Mutations in a minibinder against a Pseudomonadaceae histidine kinase

The target was a histidine kinase from Pseudomonadaceae, possibly a single domain of it.

Target sequence: MASALRLNTLLNRQFQPDDRLLDTLRNELKLLDGLCRTLGVSELSSFVDTTALELQAAVAMLDDEAKKAVPEPDPQTGQIWGIEDVSWQPVAAGMSTLEALQHHLRKSPHSGLNSNKVRDLLEELDYCISTLAPLETEGAQFHLAVDESGQR

Starting binder sequence: NEEEEDNERDLEILRELIERLENSGVSNKEQLERLIEIIKKFANGEENMEELQEDLEELYAEARGDPVMRRRIKIMLFIIAVYLRVRRRRQ

This is the structural model for those sequences.
């Protein structure tokens, strides 16, 4: 089953999902956490949220009658979970990690990663940084949601 | 019979969620033991579903600083709420 990360943001209690699938960040997450530890920044996985994935798995275990009793989507998120049910981290904290990883990988295409993987990682990091940077001064929050649909 | 079969299905879902939590290896052992005890009371009939819900809500409040435990408890509470709605509709 294919797996990816998605970048979700929260600003002024307004939830904003994103369509970009960050599959290389997901696939290399353990290696990237190791780099974060070496670089002295928070691990990338500390920004990952699995709530939606776990709820989907739990709903999938329900029989048909119970599935009909699942609550209506939360109006703030459009999902069966609300903004208080998931983890949120300050954009500034995530930017520190993302920029450190980007800086390091630009300097040295790394042992344990081929050049294609490094290029894909840098593209995904650039996307995250470009998306989050304008929100940093506004006090926004974010997380990286696990997405196992494999459909994008 | 029918009520007993419903409880067994509900328990199977909760057991699977507990198993995932045990396999994670990150939870505070004291709080994990509390969670297992709560589920066992429900499984052996010492607590009904509403009492299970109340005990899990209390444990959720006590699990500050353990986001993995809190997330797992929230998911259990979600499933419990679904089954309480099913039971109400049957009545």
């Amino acid at each position: 089953m294919a797996s990816a990360l998605r970048l979700n943001t929260l600003l002024n209690r307004q939830f904003q999902p994103d369509d970009r699938l960050l599959d290389t960040l997901r696939n290399e997450l353990k290696l990237l956490d190791g780099l974060c530890r070496t670089l002295g920044v928070s691990e990338l996985s500390s920004f990952v949220d699995t709530t939606a994935l776990e709820l989907q798995a739990a709903v999938a275990m329900l029989d048909d009658e119970a599935k009909k009793a699942v609550p209506e989507p939360d109006p703030q998120t459009g999902q069966i979970w609300g903004i208080e049910d998931v983890s949120w981290q300050p954009v500034a904290a995530g930017m520190s990690t993302l920029e450190a990883l980007q800086h390091h990988l630009r300097k040295s295409p790394h042992s344990g990663l081929n050049s294609n993987k490094v290029r894909d990682l840098l593209e995904e990091l650039d996307y995250c940084i470009s998306t989050l940077a304008p929100l940093e001064t506004e006090g926004a929050q974010f997380h990286l949601a696990v997405d196992e649909s494999g459909q994008r | 019979n029918e009520e007993e079969e419903d409880n067994e299905r509900d328990l199977e879902i909760l057991r699977e969620l507990i198993e995932r939590l045990e396999n994670s290896g990150v939870s505070n052992k004291e709080q994990l033991e509390r969670l297992i005890e709560i589920i066992k009371k429900f499984a052996n009939g010492e607590e009904n579903m509403e009492e299970l819900q109340e005990d899990l809500e209390e444990l959720y409040a006590e699990a500050r600083g353990d986001p993995v435990m809190r997330r797992r408890i929230k998911i259990m509470l979600f499933i419990i709420a679904v089954y309480l709605r099913v039971r109400r509709r049957r009545q």

All structures and effects described here came from computation, not from experiment.

When introduced into this binder, F78H was predicted to impair binding severely. Phe78, on the binder's fourth helix, had rested against target Leu55, Val59, Pro71 and Ile80. The variant could not be placed reliably, probably because polar histidine suited this hydrophobic patch poorly.

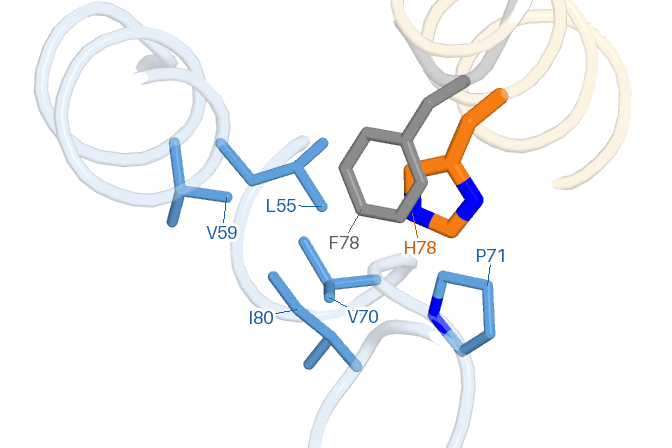
F78H laid onto the parent's pose near target Leu55, Val59, Pro71 and Ile80, with the old side chain gray, the new one orange and target residues blue. Each close-up shows one of several predicted models, with close polar atoms joined by dashes; the text goes by what most predictions agree on, which may be fewer bonds.

As far as predicted binding went, L17Q+R71A+V82I was neutral. Ala71 lost the arginine's hydrogen bond to target Thr50, while the larger Ile82 added target Leu62 and Pro71 to its contacts. Position 17 stayed peripheral. Gains and losses may have cancelled, and the parent sequence was retained.

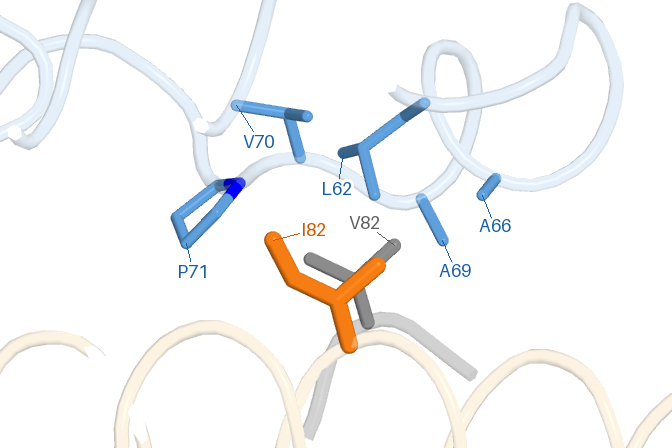
V82I among target Leu62, Ala66, Ala69, Val70 and Pro71.

Binding of the target after I75L was predicted to deteriorate. Ile75, on the fourth helix, had lain against target Glu54 and Leu55, and leucine gave no dependable model of the complex. Since the two residues are isomers, shape probably mattered here.

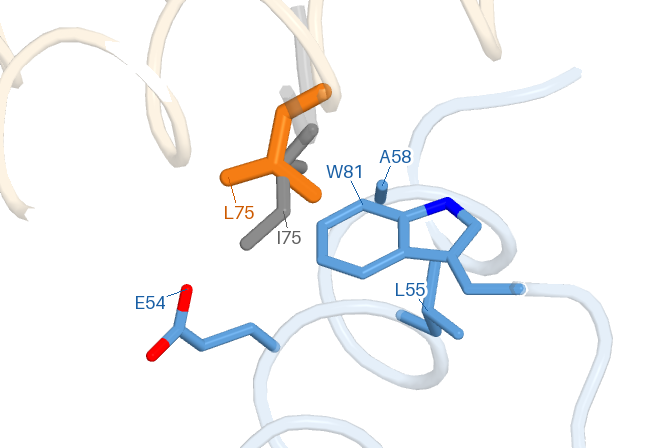
I75L beside target Glu54, Leu55, Ala58 and Trp81.

Here is what F78L did to this binder: it lowered predicted affinity sharply. Leucine removed the ring that had covered the patch around target Leu55, and the binding position became uncertain. Hydrophobicity alone was apparently not enough.

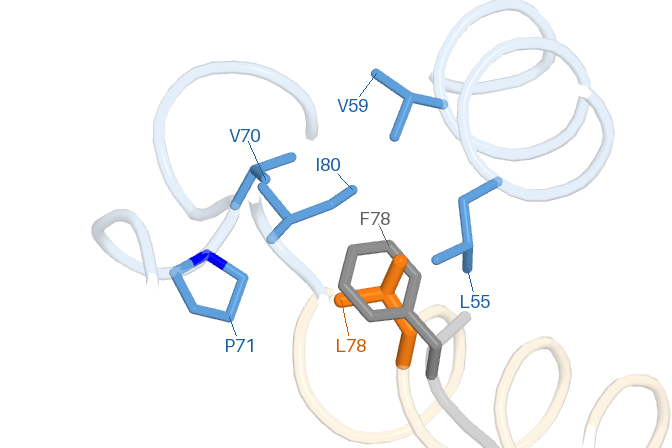
F78L near target Leu55, Val59, Pro71 and Ile80.

Introducing R9S+E16Q+V82N greatly impaired predicted binding. Binder Arg9 had paired with target Asp63, Glu16 had touched Met61, and Val82 had sat against Ala66, Ala69 and Val70. No reliable complex emerged. A polar asparagine in that nonpolar site was a plausible cause, though the mutations were not separated.

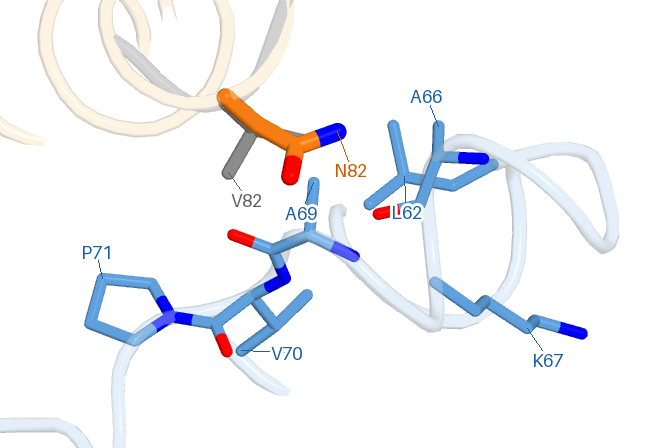
V82N laid onto the parent's pose near target Ala66, Ala69 and Val70.

For predicted binding, I36K was beneficial. Neither residue at this second-helix position made steady contact with the target. Elsewhere, binder Glu16 left target Met61 and binder Asp10 approached the like-charged Asp63, so the contacts did not explain the gain. This variant became the parent sequence.

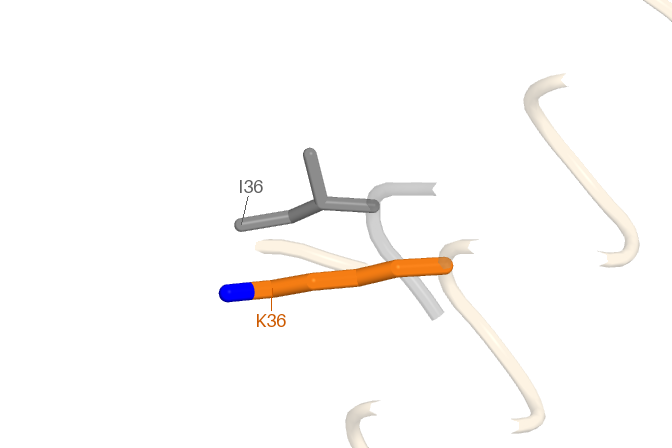
I36K, with no target residue close enough to be drawn.

Binding after R72Y+F78I+V82I was predicted to improve. Arg72 had no steady partner in the current parent, whereas Tyr72 lay against target Glu54 and hydrogen-bonded to it. Ile78 kept target Leu55 and touched Asp85 but gave up Pro71 and Ile80, while Ile82 again reached Leu62 and Pro71. Binder Arg20 also formed a salt bridge with Glu54. The larger residue at 82 may have compensated for the smaller one at 78, but no mutation could be credited alone. All three were carried forward.

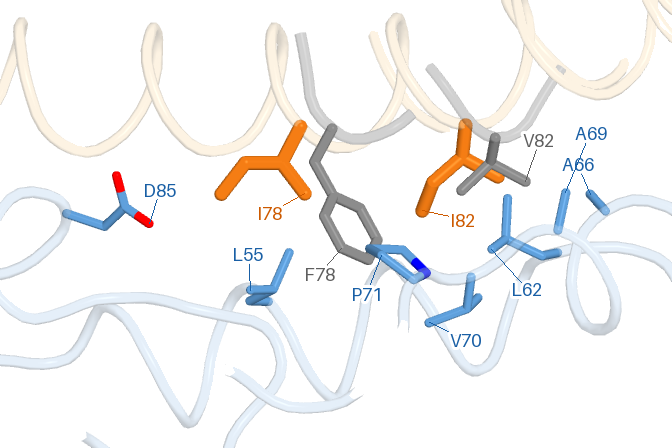
V82I and F78I near target Leu55, Leu62, Ala66, Pro71 and Asp85.

Here is what E16F did: it raised predicted affinity. On the first helix, Glu16 had touched only target Met61, whereas Phe16 covered Ala57 as well. A ring presumably suited this nonpolar surface better than a carboxylate. Binder Ile13 gained contact with target Ala58, and Arg9 exchanged its salt bridge to Asp63 for a hydrogen bond to the Met61 backbone. E16F joined the parent sequence.

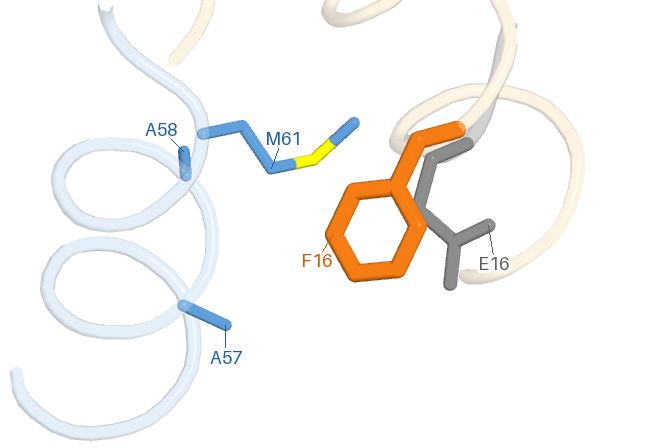
E16F beside target Ala57, Ala58 and Met61.

When introduced next door, L17F was predicted to impair binding. Leu17 had only grazed target Ala58, while Phe17 pressed against both Ala58 and Glu54. However, binder Glu12, Ile13 and Phe16 lost contacts with Met61, Ala58 and Ala57, respectively. The extra bulk seemed to displace its neighbors.

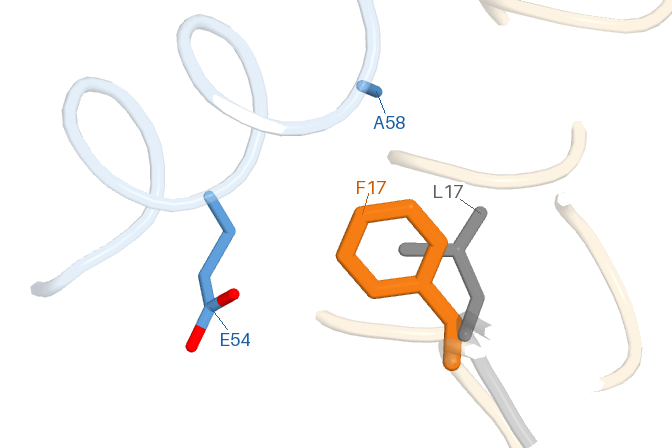
L17F beside target Glu54 and Ala58.

As far as binding went, R89K was predicted to be neutral. Near the end of the fourth helix, Arg89 had hydrogen-bonded to the backbone of target Lys68 and rested on Ala69. The shorter lysine only brushed them, suggesting that these edge contacts contributed little. The parent kept arginine.

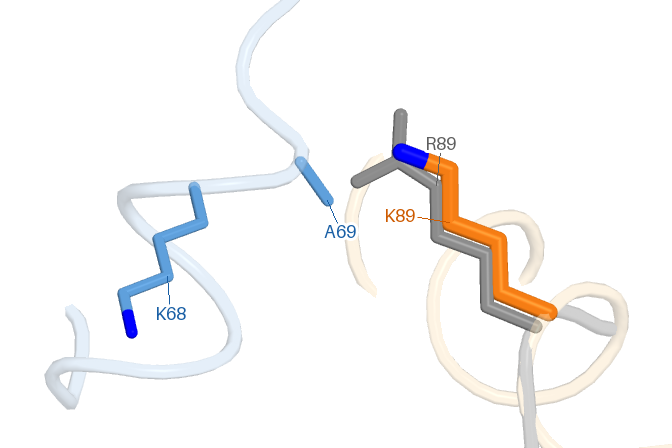
R89K near target Lys68 and Ala69.

Predicted binding after L17Q+R85E+V86I deteriorated markedly. Gln17 remained marginal, Glu85 largely lost the arginine's contact with target Ala69, and Ile86 picked that contact up. Binder Ile13 and Phe16 also lost packing. Reversing a charge near this acidic target may have hurt, but that effect was not isolated.

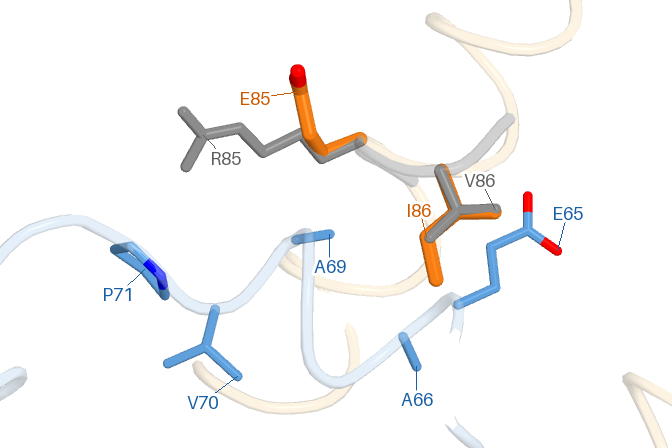
V86I and R85E near target Glu65, Ala66 and Ala69.

Here is what K74P did: it lowered predicted affinity substantially. Proline still touched target Asp85 but could not keep the lysine's salt bridge. Binder Arg9, Arg71 and Tyr83 lost polar contacts too, as might follow if proline, which lacks a backbone NH, distorted the fourth helix.

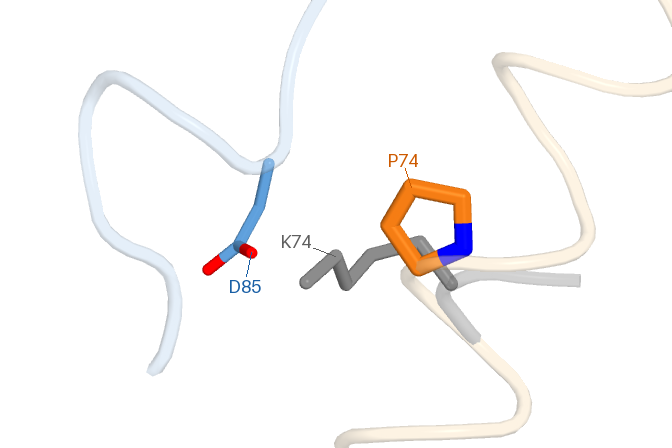
K74P beside target Asp85.

When introduced together, I13N+F16L+I79V severely impaired modelled binding. Asn13 hydrogen-bonded to the backbone of target Ala58 but lost Leu62, Leu16 no longer reached Ala57, and Val79 withdrew from Leu62 and scarcely met Ala58. Together they probably left this hydrophobic face poorly covered.

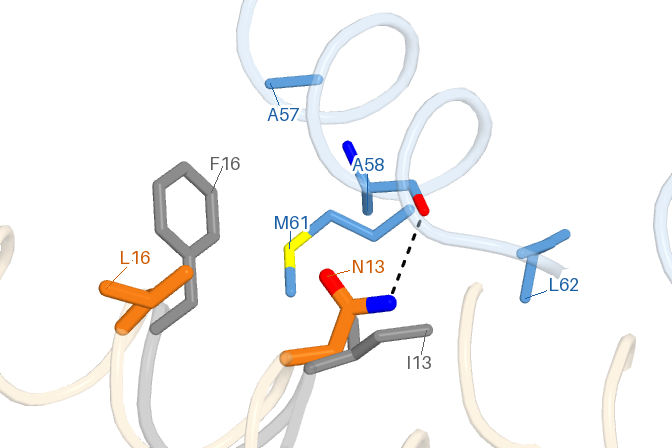
I13N and F16L near target Ala57, Ala58, Met61 and Leu62.

For predicted binding, R71L was strongly detrimental. Leucine kept contact with target Thr51 but lost the salt bridge to Asp49 and the hydrogen bond to Thr50, and binder Tyr72 lost its bond to Glu54. Alanine had been tolerated here earlier, alongside other mutations and before the Asp49 bridge appeared, so the value of arginine probably depended on context.

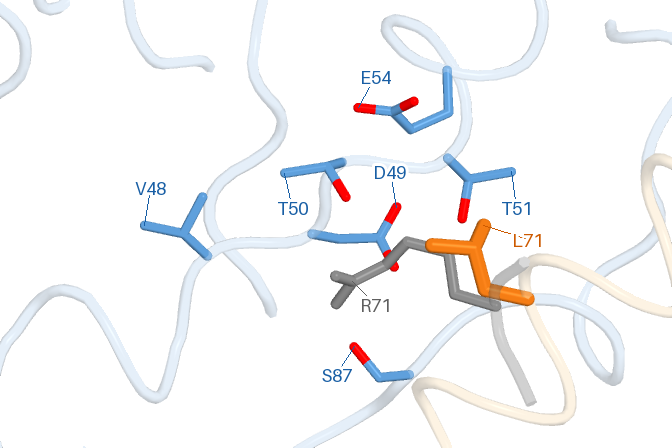
R71L near target Asp49, Thr50, Thr51 and Glu54.

Binding after R20Y+Y60N+R85W was predicted to deteriorate greatly. Binder Arg20 had paired with target Glu54, Tyr60 on the third helix had skimmed Glu84, and Arg85 had rested on Ala69. The variant had no trustworthy placement. Losing the salt bridge or adding bulky rings could have been responsible.

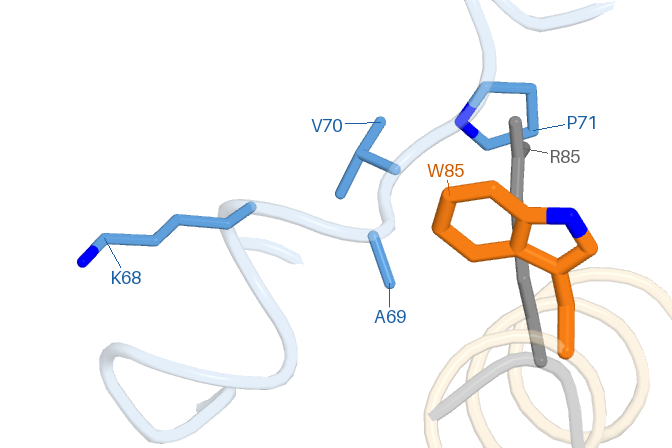
R85W laid onto the parent's pose near target Lys68, Ala69, Val70 and Pro71.

Here is what Y83K did: it left predicted affinity about the same. Tyr83 had lain on target Leu62 and Ala66 and hydrogen-bonded to Asp63, all of which lysine touched only lightly. A positive charge near Asp63, or new packing by binder Leu17 and Ile79, may have offset the loss. Tyrosine was retained.

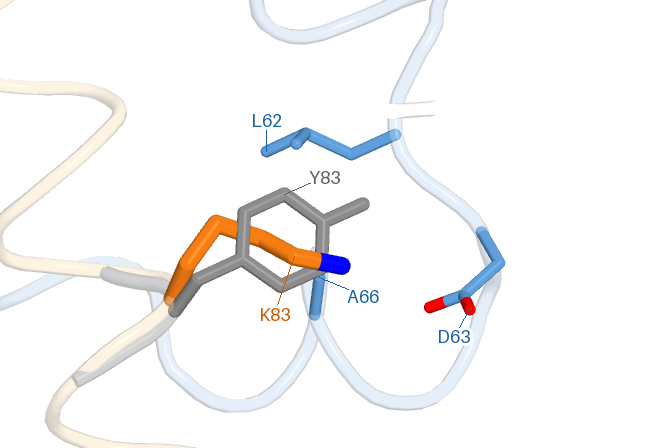
Y83K near target Leu62, Asp63 and Ala66.

Introducing R20Y+I75E+R89V was predicted to impair binding severely, and the complex could not be modelled with confidence. The mutations removed the salt bridge to target Glu54 and the hydrogen bond to the Lys68 backbone. They also put a carboxylate where Ile75 had met Thr51, Glu54 and Leu55, plausibly causing both repulsion and poor packing.

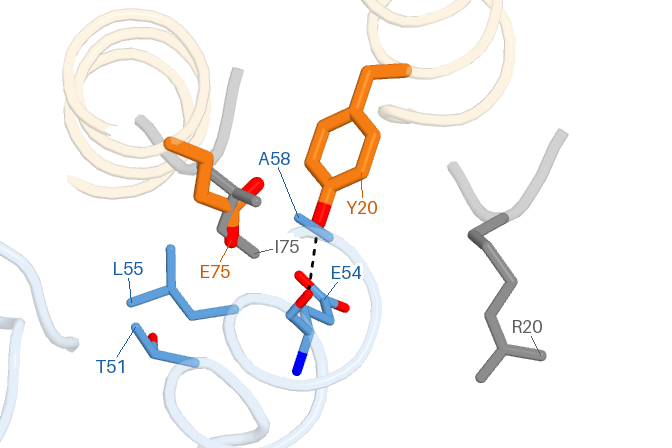
I75E and R20Y near target Thr51, Glu54, Leu55 and Ala58.

As far as predicted binding went, R20M was highly detrimental. Methionine is long like arginine but uncharged, and it made only glancing contact with target Glu54 in place of the salt bridge. Binder Tyr83 also lost its hydrogen bond to Asp63. This single mutation suggested that the charge mattered, consistent with both variants containing R20Y.

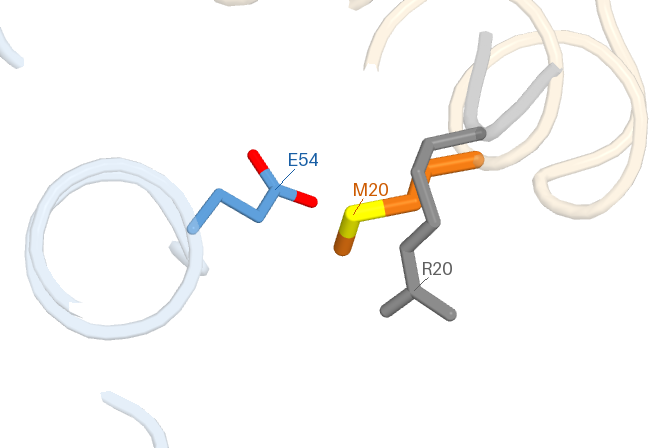
R20M beside target Glu54.

The best design was therefore E16F+I36K+R72Y+F78I+V82I, which was predicted to bind far better than the starting binder, with a confidently modelled interface.

Final binder sequence: NEEEEDNERDLEILRFLIERLENSGVSNKEQLERLKEIIKKFANGEENMEELQEDLEELYAEARGDPVMRRYIKIMLIIIAIYLRVRRRRQ

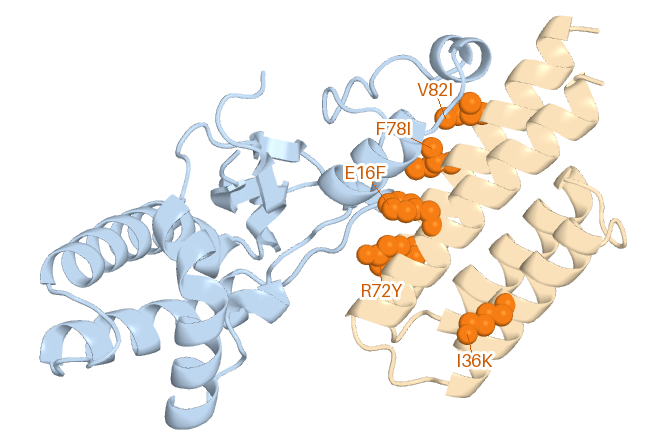
The final complex, with the target pale blue, the binder pale orange and the side chains that differ from the start as orange spheres.

Overall, the predictions favored a hydrophobic center carried by the binder's first and fourth helices. Ile13 and an aromatic residue at 16 covered the target surface from Ala57 to Leu62, while isoleucines at 75, 78, 79 and 82 followed it from Leu55 to Pro71. Around this center they favored positive charges facing target acids: Arg20 with Glu54, Arg71 with Asp49 and probably Lys74 with Asp85. Tyr72, Ile78 and Ile82 were supported only as a set, and the benefit of Lys36 remained unexplained. Positions 83 and 89 each tolerated lysine. The predictions disfavored polar residues in the center, leucine at 75 or 78, a ring at 17, proline within the fourth helix and loss of the charge at 20.